# A helical minibinder against a ChrB C-terminal domain-containing protein

A leucine projects from a loop of the target, a bacterial ChrB C-terminal domain-containing protein, and both helices of a 65-residue minibinder gather around it. All structures and binding effects described here come from computation, and none has been measured.

Target sequence: MKWVTRERPKIDRIACPWLIARFIDDAPEFLYVPAKDVLAVAEAQGAVPYDIPGVELSHVGELCSFDALLAKYKLDAPPLQQLAAIVRGADTSRLDLTPQSAGLYAISLGLSKKFSDDHEMLRYGMVMYDALYAWCESR

Starting binder: PNLAEQIAEYNRHLARLMALYRKLEAGTITKAERSEYYDLMPIVGRDKALVEATRAELRRRGEPQ

Predicted structure:
């Protein structure tokens, strides 16, 4: 399945592809396009848009797009709930929500600065989230 | 359905969702409330998207919002 969001991903737009690839879609294809093109690309290519204004899988209230994916796909395992709080703190500027939120925020922004190619950055983001999730599982 | 009705529905569902989220965050959420939280979140997401779509259409037609 194709998934599309705006280019230059940072926190939620790295966390969400990780969740999709590991728990939701066996063969995902991730598209990064300019914000103004996301909905047109979604329609033209049959891609699911996420983490932009005007779509179901986005921020609502105090919750981030990662939270929306967990709820839509009924993913409530305890390590995912722990990871969700970490991501939420980083993505909603509540950096004291968990001890890990400020660290995730800093590293995620650093990845965006270090890599200009969004797919290359995502490859490293996948390793980061695999490691963080493994830590959540050992708790 | 008109914009005012859509906003009222969205606000009603969002208020319930945030009340459930506060229980989740406080560790006081029950199993039934957690199930409701998961069912309600996609509904609120669609409500928000619908309100935004209706506003965009009214702006395109030059109608008041």
């Amino acid at each position: 399945m194709k998934w599309v969001t705006r280019e230059r991903p940072k926190i939620d737009r790295i966390a969400c592809p990780w969740l999709i690839a590991r728990f939701i879609d066996d063969a995902p294809e991730f598209l990064y396009v300019p914000a103004k093109d996301v909905l047109a690309v979604a329609e033209a290519q049959g891609a699911v848009p996420y983490d932009i204004p005007g779509v179901e899988l986005s921020h609502v209230g105090e919750l981030c797009s990662f939270d929306a994916l967990l709820a839509k796909y009924k993913l409530d395992a305890p390590p995912l709930q722990q990871l969700a709080a970490i991501v939420r703190g980083a993505d909603t500027s509540r950096l004291d929500l968990t001890p890990q939120s400020a660290g995730l925020y800093a590293i995620s922004l650093g990845l965006s600065k270090k890599f200009s190619d969004d797919h290359e950055m995502l490859r490293y983001g996948m390793v980061m989230y695999d490691a963080l999730y493994a830590w959540c599982e050992s708790r | 359905p008109n914009l005012a009705e859509q906003i009222a529905e969205y606000n009603r569902h969002l208020a319930r969702l945030m009340a459930l989220y506060r229980k989740l965050e406080a560790g006081t959420i029950t199993k039934a409330e957690r199930s409701e939280y998961y069912d309600l979140m996609p509904i609120v997401g669609r409500d928000k998207a619908l309100v935004e779509a209706t506003r965009a259409e009214l702006r395109r037609r030059g109608e008041p919002q």

That leucine, target Leu63, meets binder Leu17, Met18 and Tyr21 from helix 1 and Tyr37 and Met41 from helix 2. Each mutant is built from and compared with the incumbent, the best design so far.

## 1. Y21R

Binder Tyr21 lies against target Glu62, Leu63 and Arg88 and hydrogen-bonds to Arg94. With arginine in its place, predicted affinity decreases sharply. No reliable pose emerges; the swap probably sacrifices ring packing while placing positive charge beside the target's arginines.

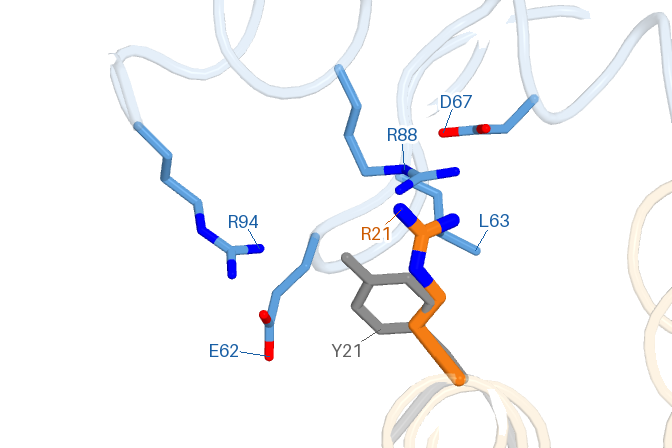
Y21R is laid onto the incumbent's pose, with the old side chain gray, the new one orange, and target residues including Leu63, Arg88 and Arg94 blue. The close-ups each come from a single predicted structure, whose polar contacts are dashed; the text counts only contacts that most of the models share.

## 2. Y38F/M41E

On helix 2, binder Tyr38 covers target Ala71 and Lys74 through Asp76, hydrogen-bonding to Gln81 and the Leu75 backbone. Binder Met41 rests on target Leu63, Asp67, Ala68 and Ala71. The pair is predicted to destabilize the complex severely, leaving its geometry uncertain. Either the lost hydroxyl or a carboxylate buried near target Asp67 could be responsible.

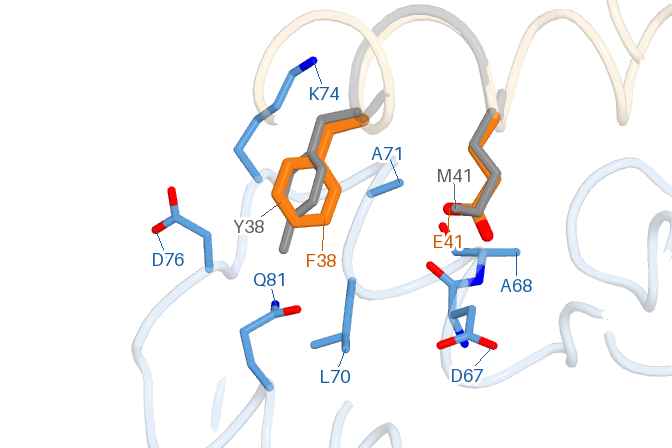
Y38F/M41E is overlaid on the incumbent's pose beside target Asp67, Ala71 and Gln81.

## 3. V44A

Binder Val44, on helix 2, presses against target Val60. The alanine mutant is a much better predicted binder and becomes the incumbent. Its methyl only grazes that valine, which suggests that the branched side chain crowds the target loop and a smaller one lets the helix settle.

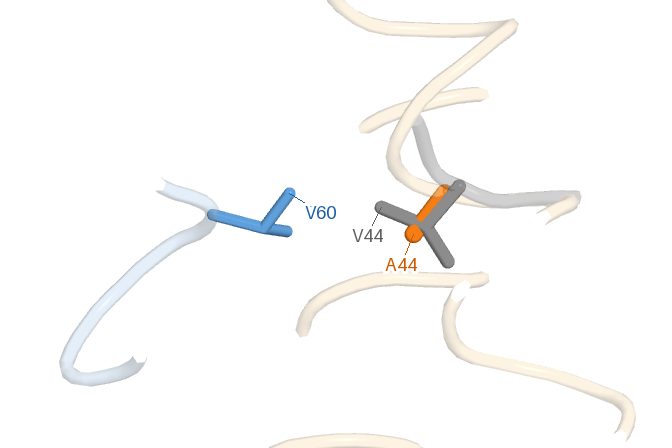
V44A is shown with target Val60.

## 4. L14W

Binder Leu14 reaches target Val60 from helix 1. Tryptophan here is predicted to be strongly deleterious. The binder cannot be placed with confidence, plausibly because the indole is too large for the space beside the loop.

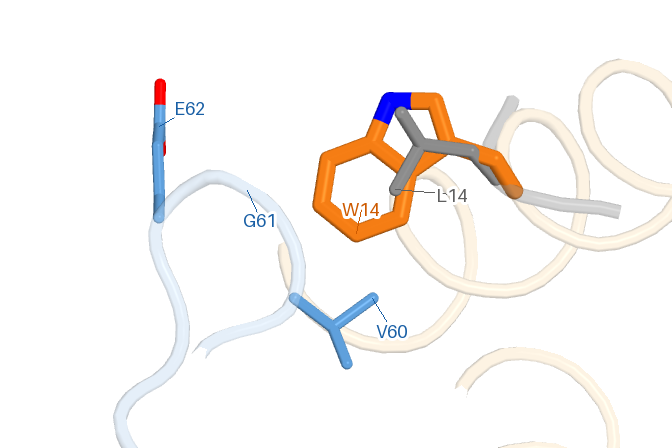
L14W appears beside target Val60, Gly61 and Glu62.

## 5. M41R/A44S

Binder Met41 occupies the patch between target Leu63 and Ala71, while binder Ala44 skims target Val60. Predicted affinity falls steeply with these swaps, and no dependable pose remains. Burying arginine may cost more than nearby target Asp67 can repay, though the serine's share is unknown.

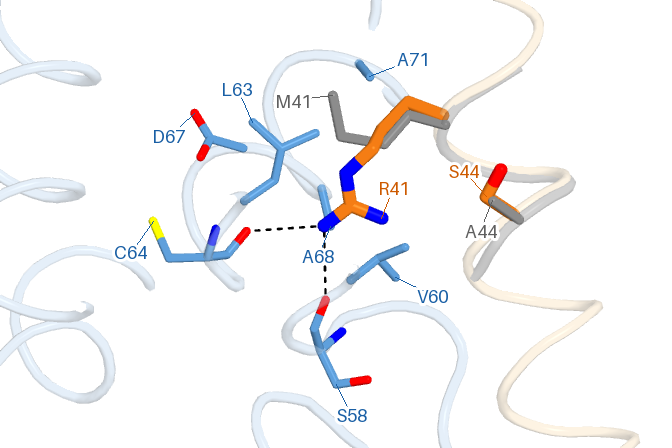
M41R/A44S is shown among target Val60, Leu63, Asp67 and Ala71.

## 6. M18T/Y21D

Binder Met18 runs along target Gly61, Glu62 and Leu63. Binder Tyr21 shares that loop and, in this incumbent, hydrogen-bonds to target Arg88. The mutant is a far poorer predicted binder, with no settled placement. Shorter, more polar side chains probably leave the loop uncovered, and aspartate may repel target Glu62.

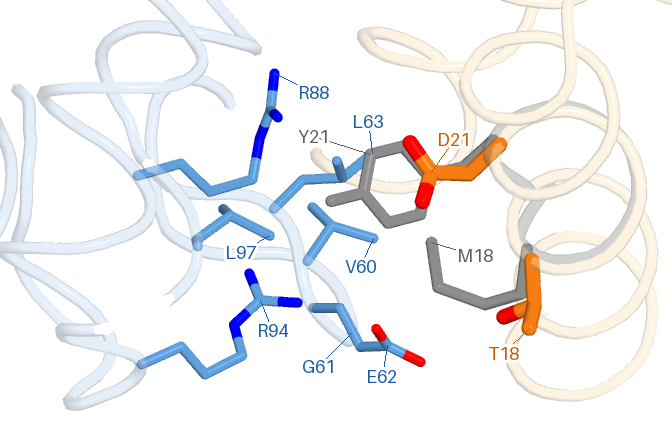
M18T/Y21D is laid onto the incumbent's pose near target Glu62, Leu63 and Arg88.

## 7. G45W

Binder Gly45, on helix 2, lightly brushes target Val55, Glu56 and Val60. Tryptophan is predicted to destabilize the complex greatly. No convincing pose is found, and the likely reason is that the helix passes too close to the target to admit a bulky ring.

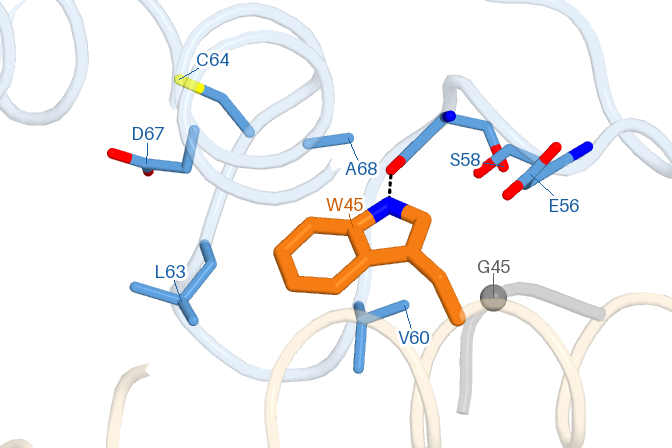
G45W is drawn with target Glu56, Val60, Leu63 and Asp67.

## 8. M41W

The flexible chain of binder Met41 fits among target Leu63, Asp67, Ala68 and Ala71. This swap brings a large decrease in predicted affinity, and the binding geometry is unresolved. Hydrophobicity alone seems insufficient, since the patch probably also limits size.

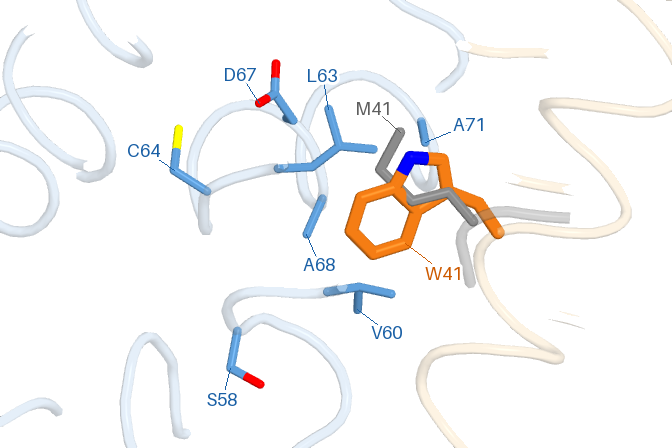
M41W appears among target Leu63, Asp67, Ala68 and Ala71.

## 9. L14V

This swap shortens binder Leu14, which leans on target Val60. The result is a poorer predicted binder, though the loss is smaller than with tryptophan. Valine scarcely reaches target Val60 and Gly61, suggesting that leucine is about the size this gap accepts.

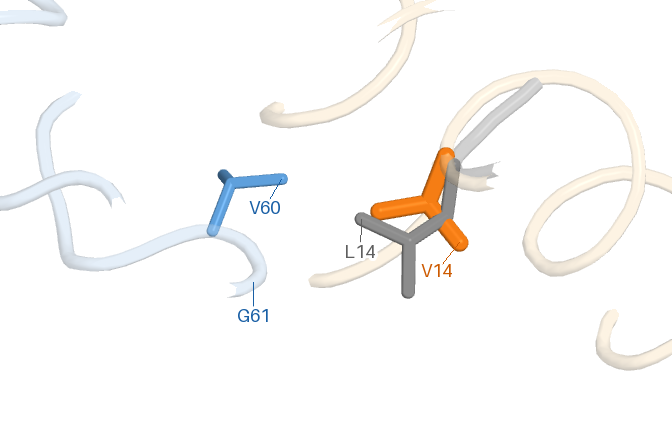
L14V is shown with target Val60 and Gly61.

## 10. L14K/L17M

Binder Leu14 and Leu17, a helical turn apart, touch target Val60 and Leu63 respectively. Changing both is predicted to be highly deleterious. Both new side chains keep those partners, and binder Met17 and Tyr10 gain contact with target Val60. However, binder Met18 loses target Gly61 and binder Tyr21 loses target Glu62. A shifted helix 1, or lysine's charge beside a nonpolar surface, may account for the loss.

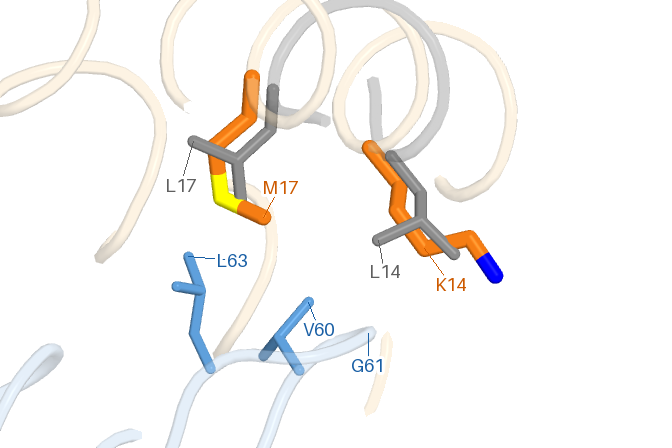
L14K/L17M is drawn beside target Val60, Gly61 and Leu63.

## 11. L40V/A53R

Neither Leu40 nor Ala53, on binder helix 2, has a lasting contact with the target. Predicted affinity increases, and both swaps join V44A in the incumbent. Binder Val40 still has no steady partner, but Arg53 hydrogen-bonds to the backbone of target Gly54 and replaces binder Glu52 in packing there. Binder Leu17 also gains target Val60. Arginine's reach may help, although the swaps are not tested separately.

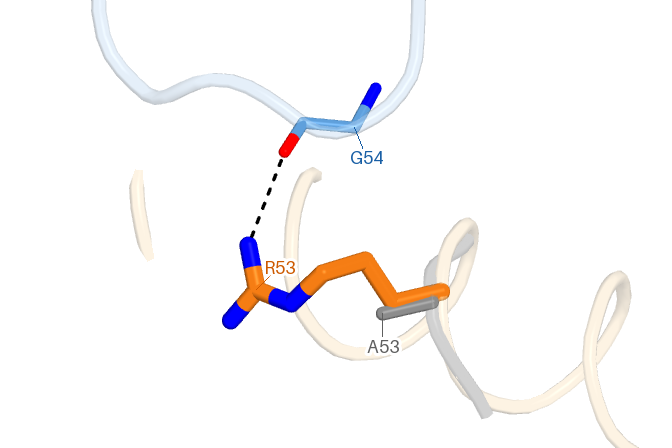
A53R is shown with target Gly54.

## 12. P42V/E63L

Binder Pro42, within helix 2, only grazes target Glu56, Ala71 and Lys72, and binder Glu63 lies in a loop with no regular target contact. The pair is predicted to stabilize the complex and is carried forward. Binder Val42 sits against target Ala71 and Lys72, while the new leucine finds no steady partner. Fuller packing and a helix freed of proline may outweigh the loosening of binder Leu14 from target Val60 and binder Tyr21's lost hydrogen bond to target Arg88. Neither swap can be credited alone.

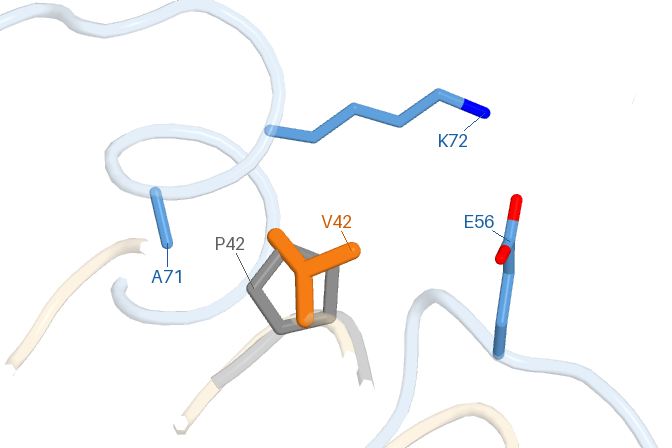
P42V appears beside target Glu56, Ala71 and Lys72.

## 13. R34N/A49H

On helix 2, binder Arg34 hydrogen-bonds to target Gln81, and binder Ala49 nestles against target Gly54 and Val55. Predicted affinity decreases markedly. Asparagine keeps the bond to Gln81, while histidine bonds to the Gly54 backbone but loses Val55. Binder Arg53 loses its own hydrogen bond there, and binder Leu17 and Glu52 part from target Val60 and Pro53 respectively. The imidazole may be wedging the surfaces apart.

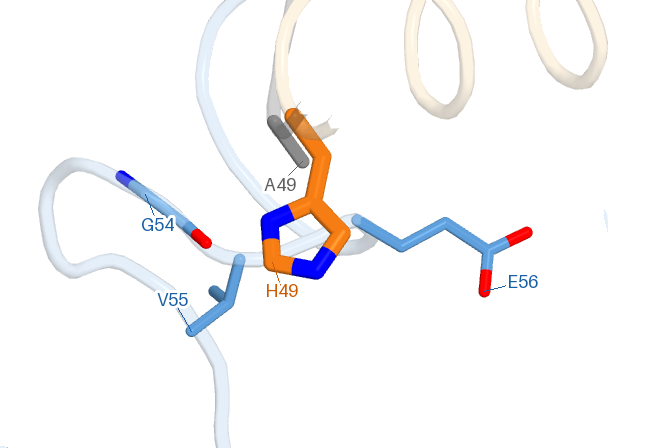
A49H is drawn with target Gly54, Val55 and Glu56.

## 14. A49Y/E52I

Binder Ala49 faces target Gly54 and Val55; a turn later, binder Glu52 touches target Pro53 and hydrogen-bonds to the Gly54 backbone. This mutant is a much poorer predicted binder. Tyrosine spreads over target Gly54 through Glu56, and isoleucine meets Gly54 without a hydrogen bond. Binder Arg46 loses its salt bridge to target Glu56, and binder Arg53 its backbone bond. These polar losses apparently outweigh both the new packing and the relief of a like-charge approach between binder Glu25 and target Glu62.

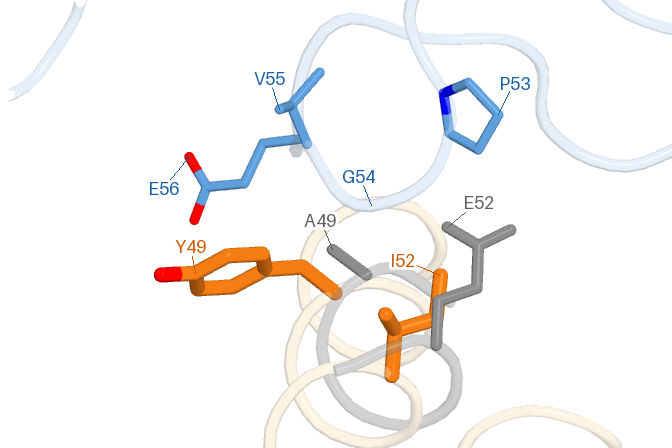
A49Y/E52I is shown along target Pro53 through Glu56.

## 15. L14I/R46H

Binder Leu14 now only brushes target Val60 and Gly61, while binder Arg46, on helix 2, lies against target Glu56 in a salt bridge. The swaps are predicted to be severely deleterious, and no trustworthy pose results. Histidine, shorter and mostly uncharged, probably cannot sustain the bridge, though isoleucine's branching may also matter.

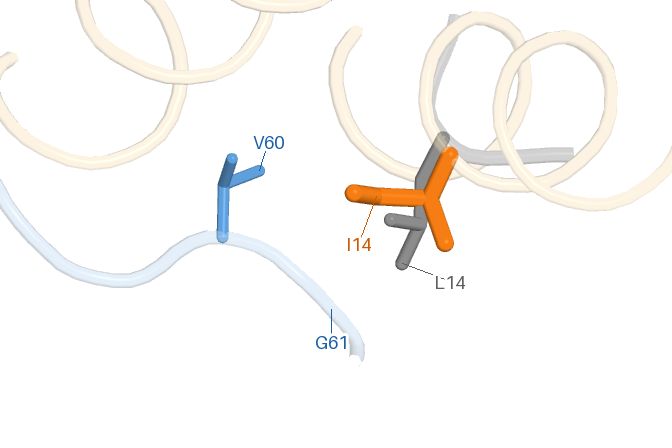
L14I is overlaid on the incumbent's pose beside target Val60 and Gly61.

## 16. M41I/R53T

Binder Met41 contacts target Leu63, Asp67 and Ala71, and binder Arg53 bonds to the target's Gly54 backbone. The change is predicted to be roughly neutral, so the incumbent stays. Isoleucine covers target Leu63, Ala68 and Ala71, whereas threonine hardly reaches Gly54. Unless the effects cancel, isoleucine is a fair substitute and the arginine's bond is dispensable.

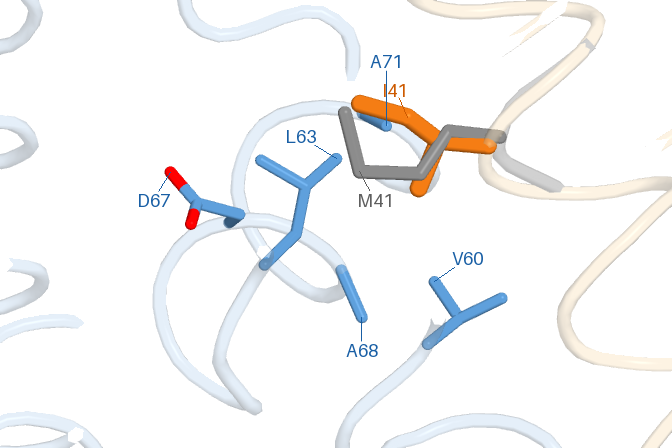
M41I appears among target Leu63, Asp67, Ala68 and Ala71.

## What the target asks of a binder

The best design carries L40V/P42V/V44A/A53R/E63L and is a far better predicted binder than the start, with a confidently modelled interface.

Final binder: PNLAEQIAEYNRHLARLMALYRKLEAGTITKAERSEYYDVMVIAGRDKALVERTRAELRRRGLPQ

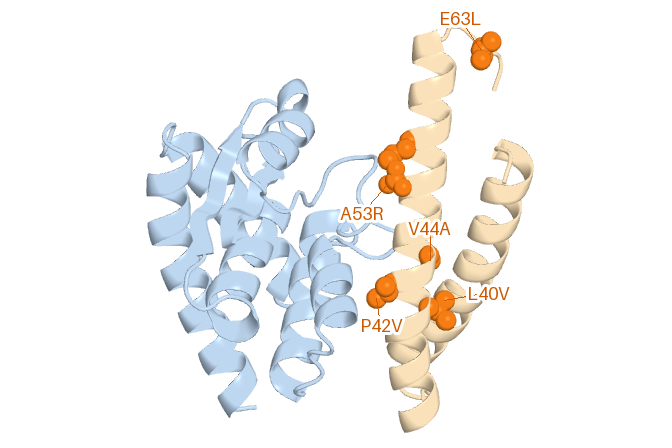
The final complex shows the target in pale blue and the binder in pale orange, with side chains that differ from the start as orange spheres.

The predictions favor nonpolar cover for the target loop from Val60 to Leu63: leucine at binder position 14, supported by Leu17, Met18 and the ring of Tyr21. On binder helix 2, they favor a medium-sized hydrophobic residue at 41, probably valine at 42, and small residues at 44, 45 and 49. Alanine at 44 is the only gain traced to a single swap.

Around this core, the favored designs keep polar links from binder Tyr38 to the target's Leu75 backbone, from binder Arg46 to target Glu56, and from binder Glu52 to the target's Gly54 backbone, although each is tested only in paired swaps. The predictions argue against charges at binder positions 14, 21 and 41, and against bulky rings at 14, 41, 45 and probably 49.